The target is a glutaredoxin domain-containing protein from Verrucomicrobiota.

Target sequence: MNKPILYIKQGCPWCVEALAYFEQKQLQLNVVDVRTDPSKMNDLLEVSGQSKTPTLKNGDFVVADFDLEEFEEALSQNPIEAKKLGF

Starting nanobody, numbered sequentially along the chain: EVQLVESGGGVVQPGGSLRLSCAASGFTISGIFLYWYRQAAGIERELIASILANGGTIYVDSVKGRFTISRDNSENTMYLQMNSLRAEDTGLYYCATIMRLRYLKEIVWGQGTLVTVSS

Predicted starting complex, target first:
Amino acid sequence: MNKPILYIKQGCPWCVEALAYFEQKQLQLNVVDVRTDPSKMNDLLEVSGQSKTPTLKNGDFVVADFDLEEFEEALSQNPIEAKKLGF
Amino acid sequence: EVQLVESGGGVVQPGGSLRLSCAASGFTISGIFLYWYRQAAGIERELIASILANGGTIYVDSVKGRFTISRDNSENTMYLQMNSLRAEDTGLYYCATIMRLRYLKEIVWGQGTLVTVSS
Repeated sequence: MNKPILYIKQGCPWCVEALAYFEQKQLQLNVVDVRTDPSKMNDLLEVSGQSKTPTLKNGDFVVADFDLEEFEEALSQNPIEAKKLGF
Repeated sequence: EVQLVESGGGVVQPGGSLRLSCAASGFTISGIFLYWYRQAAGIERELIASILANGGTIYVDSVKGRFTISRDNSENTMYLQMNSLRAEDTGLYYCATIMRLRYLKEIVWGQGTLVTVSS
């Protein structure tokens, strides 16, 4: 199983934008809401070293605390990871 | 110069209805994400309704079926139609969007409009 994980918080407007963007791109995700599940906040902290959302993890590739410009820049600098995600 | 102004709050009986307005100035609301939040006393602001860039809508369970978010591009105004109001809907209602202000994207908030549901 290799679906990326998107860590979100309920009420986060950047998370609403990210989810809409990934839906448009047809990216299949495991979405984890760290506000409603405190054990998943510990996972986010272990994965990214910080608690802000949205944060995407795909294997060892992590893009933390992003807006869409930052996410697309991360992909442009990591073309192998972009290809793994289907971009 | 970017501004959101809420209006339409007031005192209403349980089971009643109100329509909130969020007038935007300094930018055009068409094709962007817009949000309604509410804040009860002593609680953090809660996102309750979203209208997406493509026109899709999302609601939290506590308001789904009772509240409707919409926008009118000709008036540059977003609305929240609130029906079947309950005491727990009492609070300060804010509209919001994300905008680039100077060098950072930030949430732009209105000043809020007070809704009181009491018998």

All structures and binding effects here come from computation, not measurement.

## Design 1

What does Y35->H + I98->A do to the starting nanobody?

It is predicted to improve binding. In CDR1, H35 still rests on target P13 and V16 but loses tyrosine's hydrogen bond to the P13 backbone. In CDR3, A98 keeps isoleucine's contacts with target P13 and W14. The smaller side chains may let CDR3 settle, since its R100 and K105 gain salt bridges to target E70 and D65, respectively. This becomes the working design.

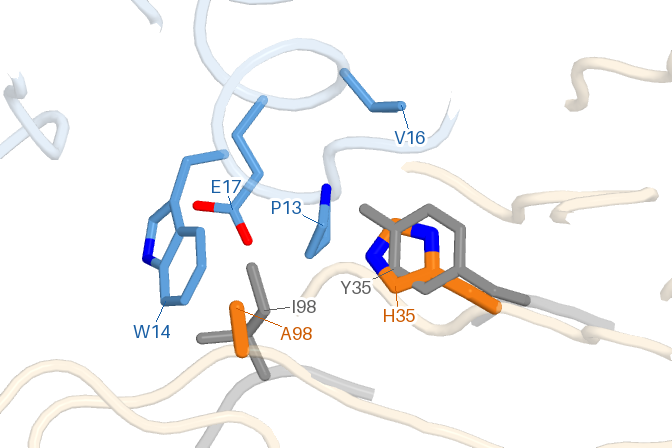
Y35->H + I98->A near target P13, W14, V16 and E17, with old side chains gray, new ones orange and target residues blue. These views use one predicted model apiece and draw its polar contacts as dashes; the text goes by what most predictions agree on, which may be fewer bonds.

## Design 2

How does F33->N + H35->L compare with the working design?

Computed binding goes down. L35 retains histidine's contacts, but N33 only grazes target E17, whereas phenylalanine covered the helical residues V16, E17 and A20. Lost aromatic packing is the likely cost.

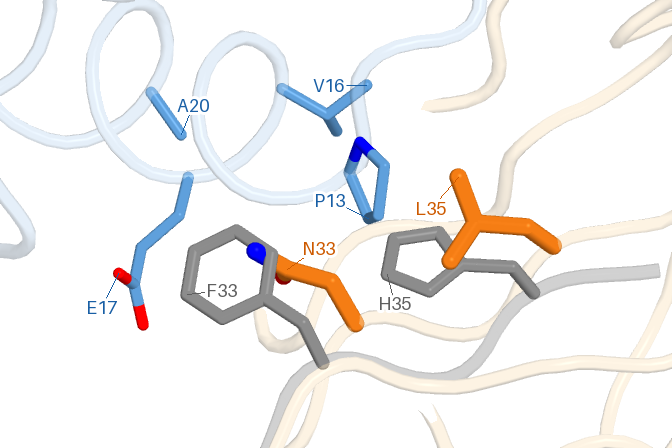
F33->N + H35->L beside target P13, V16, E17 and A20.

## Design 3

What follows from S50->D + R100->F?

The pair is predicted to be strongly deleterious, and no reliable binding pose emerges. S50 in CDR2 only brushed target V16, but R100 formed salt bridges with target D67, E69 and E70. Removing a positive charge and adding a negative one probably suits this acidic surface poorly.

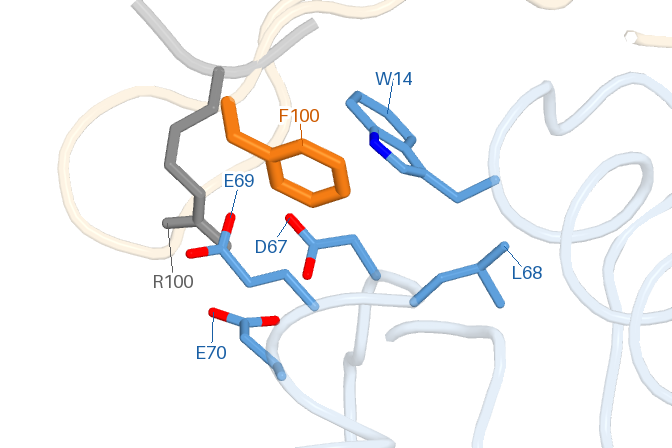
R100->F overlaid on the earlier pose, with target W14, D67, L68, E69 and E70.

## Design 4

Does F33->Y + K105->N help or hurt?

It is predicted to impair binding severely, leaving the nanobody's placement uncertain. K105 lay against target W14 and D67 and paired its charge with D65 and E70. Short, neutral asparagine cannot form those salt bridges, though the hydroxyl added at binder position 33 may also matter.

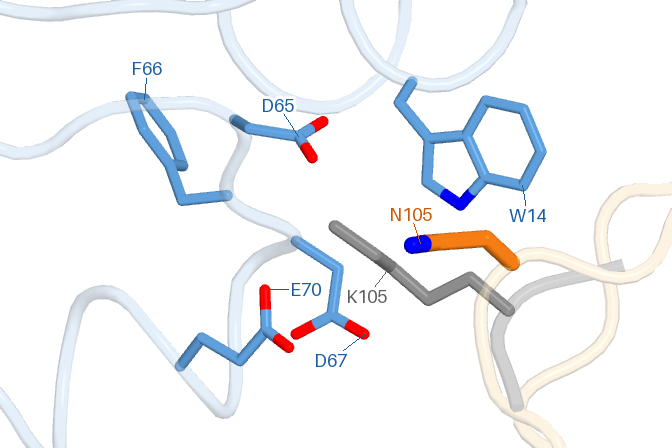
K105->N among target W14, D65, F66, D67 and E70.

## Design 5

What is the effect of L101->R + I107->V in CDR3?

The predicted effect is negative. Neither residue at position 101 contacts the target consistently. I107 spanned target P13 and W14, while valine reaches only P13. The shorter side chain may loosen the wider fit, as binder F33 also loses target V16 and binder L47 loses target G11.

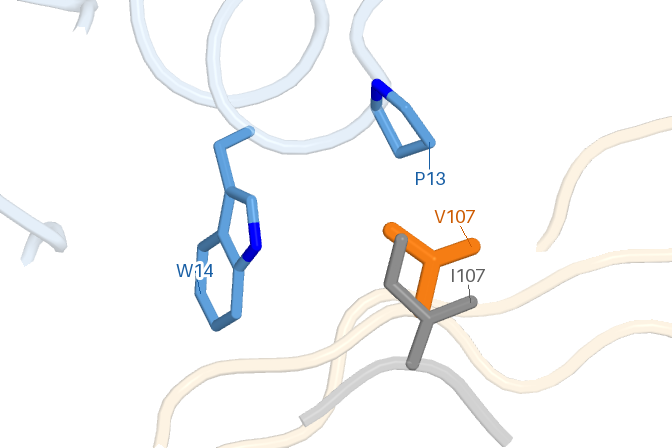
I107->V next to target P13 and W14.

## Design 6

How does L52->M + E106->F fare?

Computed binding goes up, making this the working design. M52 sits on target A20 as leucine did, and position 106 only skims target W14 before and after, so these contacts do not explain the gain. Binder R100 adds packing against target E70, and removing a glutamate might ease repulsion from the acidic patch.

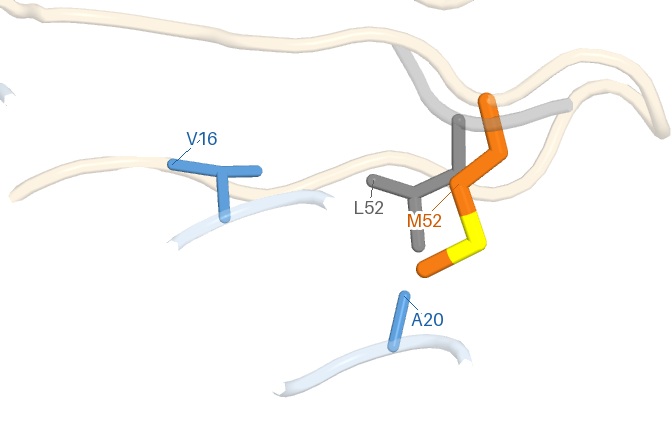
L52->M beside target V16 and A20.

## Design 7

What happens with S50->M + A98->M?

These mutations are predicted to destabilize the complex greatly. M50 meets target L68 instead of brushing V16, and M98 adds target E17 to P13 and W14. The nanobody shifts, however, and its F33 leaves target V16, E17 and A20 for L68 and E69. The added bulk seems to force a poorer arrangement.

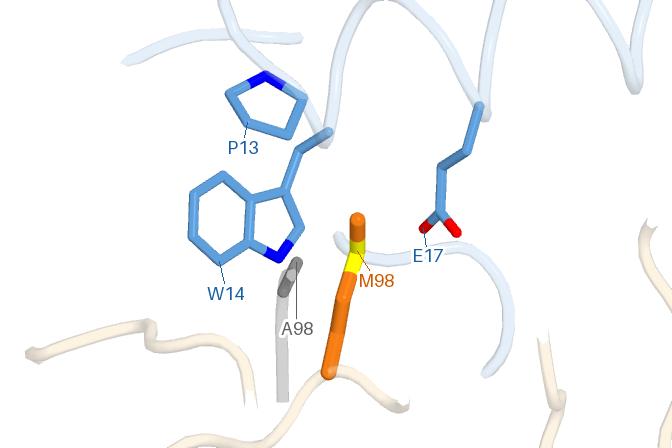
A98->M with target P13, W14 and E17.

## Design 8

How does binding respond to K105->L + I107->W?

Computed binding falls sharply, with no dependable model of the complex. Leucine cannot replace lysine's salt bridges to target D65 and E70, and tryptophan may be too large for isoleucine's place on target P13 and W14.

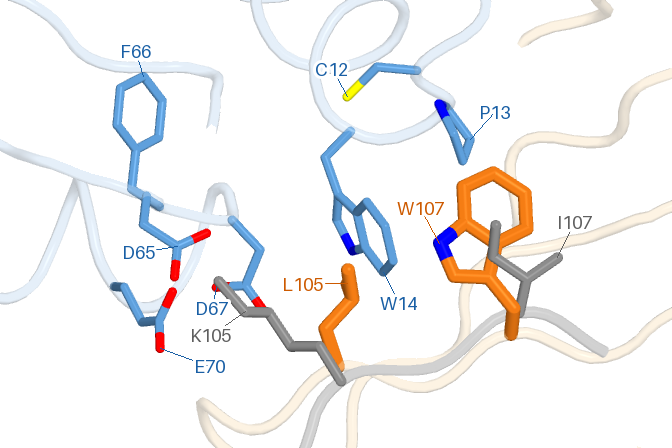
K105->L + I107->W overlaid on the earlier pose, with target P13, W14, D65, D67 and E70.

## Design 9

What comes of F33->N + R100->S?

The predicted effect is strongly negative. N33 hydrogen-bonds to target E17 but gives up V16 and A20. S100 hydrogen-bonds to target D67, where arginine engaged the whole D67, E69 and E70 cluster. Small polar groups appear to be poor substitutes for a broad ring and a long, charged side chain.

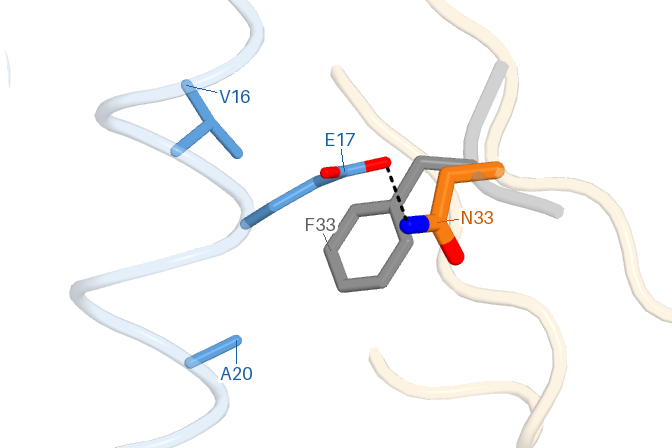
F33->N against target V16, E17 and A20.

## Design 10

Where does K105->V + F106->Y lead?

It is predicted to be highly deleterious, and the binding geometry is unresolved. F106 had only marginal contact with target W14, so the likelier cause is the loss of lysine's reach and charge toward target D65 and E70.

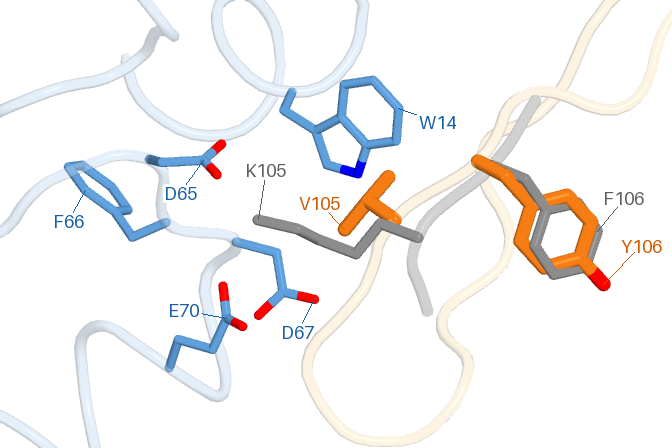
K105->V + F106->Y overlaid on the earlier pose, with target W14, D65, F66, D67 and E70.

## Design 11

What do the aromatic mutations M52->W + K105->Y do?

They are predicted to impair binding greatly and yield no trustworthy pose. Tyrosine removes the charge that paired with target D65 and E70, while tryptophan adds bulk where methionine met target A20. Either could contribute.

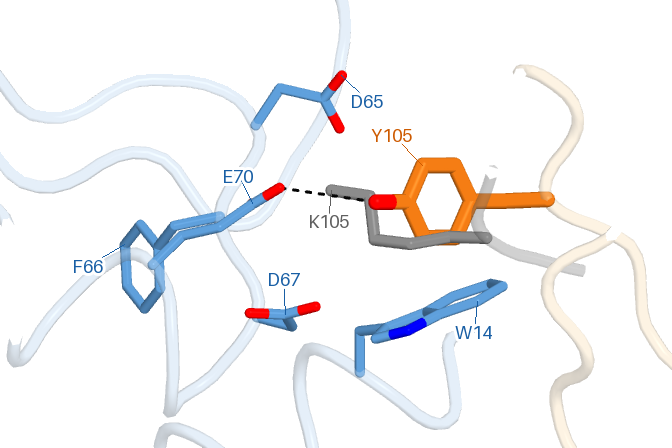
K105->Y near target W14, D65, F66, D67 and E70.

## Design 12

How does R100->Y + I107->W affect the complex?

It is predicted to destabilize it severely, and the nanobody cannot be placed with confidence. Tyrosine lacks arginine's charge for target D67, E69 and E70, and tryptophan may again crowd target P13 and W14.

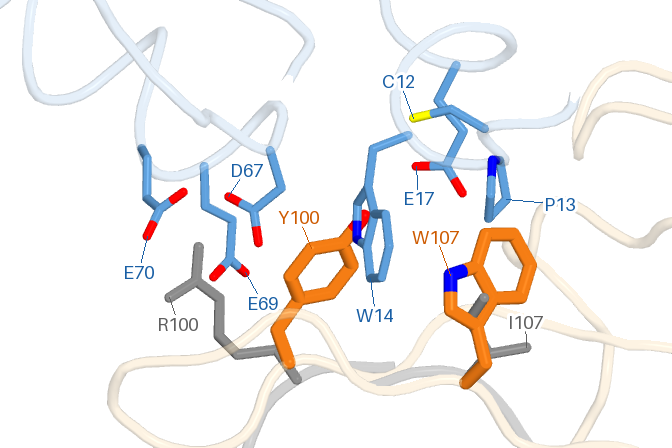
R100->Y + I107->W overlaid on the earlier pose, with target P13, W14, D67, E69 and E70.

## Design 13

Which way does F33->Y + F106->M move binding?

Computed binding drops steeply. M106 gains a backbone hydrogen bond to target W14, but Y33 loses target V16 while keeping E17 and A20. Binder L47 and K105 also lose packing on target G11 and E70, respectively. The extra hydroxyl may unseat the ring, although the methionine's effect cannot be separated.

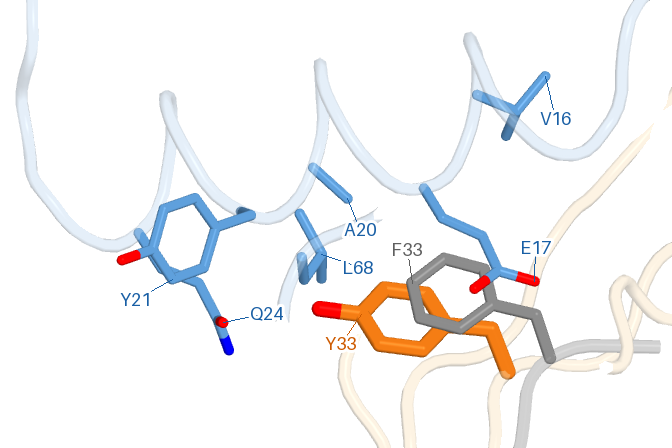
F33->Y among target V16, E17, A20, Y21, Q24 and L68.

## Design 14

What results from A98->P + I107->V?

The predicted effect is large and negative. P98 adds contact with target E17, while V107 again loses target W14. Binder H35 gains a hydrogen bond to target E17, but binder F33, H35 and L47 let go of target V16, P13 and G11, respectively. Proline's rigid backbone may distort the base of CDR3.

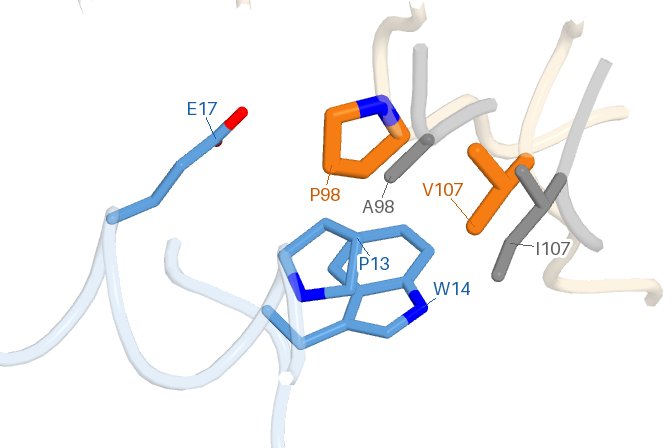
A98->P + I107->V beside target P13, W14 and E17.

## Design 15

How does the working design respond to H35->Y + M52->L?

The pair is predicted to be beneficial and is carried forward. Y35 keeps histidine's packing on target P13 and V16 and adds hydrogen bonds to the P13 backbone and E17. L52 only brushes target V16 and A20, whereas methionine rested on A20, so tyrosine is the more plausible source of the gain. This suggests that Design 1 owed its advantage to A98.

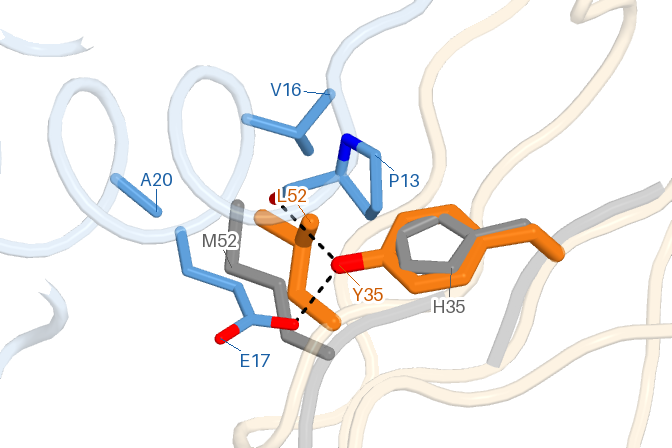
H35->Y + M52->L with target P13, V16, E17 and A20.

## Design 16

What about K105->R + I107->F?

It is predicted to be strongly deleterious, giving no convincing pose despite the preserved charge. Arginine's broad tip may not reproduce lysine's bonds to the side chain and backbone of target D65, or phenylalanine may be too bulky against target P13 and W14.

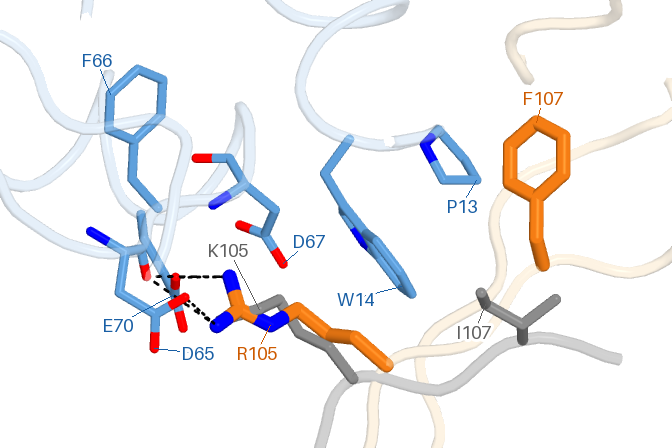
K105->R + I107->F near target P13, W14, D65, F66, D67 and E70.

## Design 17

What does R100->S + F106->Y do?

Computed binding goes far down. Y106, like phenylalanine, hardly meets target W14. S100 only grazes target D67, so the missing salt bridges to D67, E69 and E70 probably account for the decline.

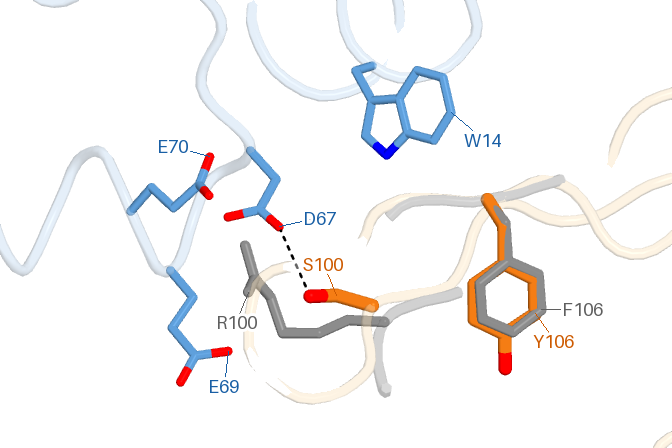
R100->S + F106->Y beside target W14, D67, E69 and E70.

## What the target favors

Design 15 is the best overall and is predicted to bind far better than the start, from which it differs by I98->A + E106->F.

Its sequence: EVQLVESGGGVVQPGGSLRLSCAASGFTISGIFLYWYRQAAGIERELIASILANGGTIYVDSVKGRFTISRDNSENTMYLQMNSLRAEDTGLYYCATAMRLRYLKFIVWGQGTLVTVSS

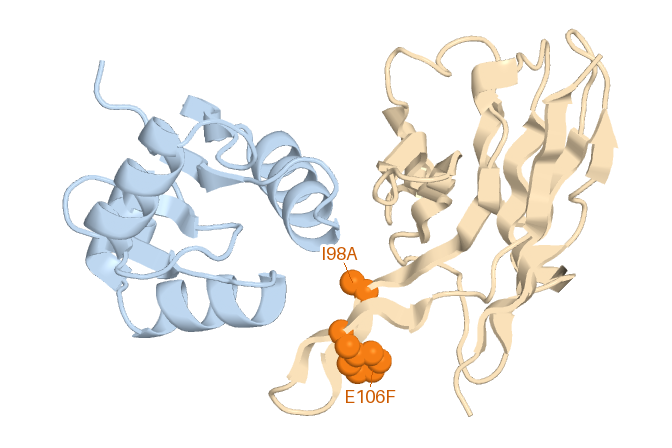
The final complex, with the target pale blue, the binder pale orange and side chains that differ from the start as orange spheres.

The predictions favor long, positive side chains facing the target's acidic patch: binder R100 for D67, E69 and E70, and binder K105 for D65 and E70. Along the target helix, they favor the binder's F33 ring over V16, E17 and A20, its Y35 hydrogen-bonding to the P13 backbone and E17, and its small A98 and branched I107 on P13 and W14. Framework Y37 and L47 hold target G11. Phenylalanine appears preferable to glutamate at binder position 106, despite little direct contact.

Because mutations come in pairs, these individual preferences remain inferences. The predictions disfavor designs that replace the binder's F33, R100 or K105, even with a similar residue where one is tried, as well as those that shrink or enlarge I107, put aspartate or methionine at position 50, or put methionine or proline at position 98.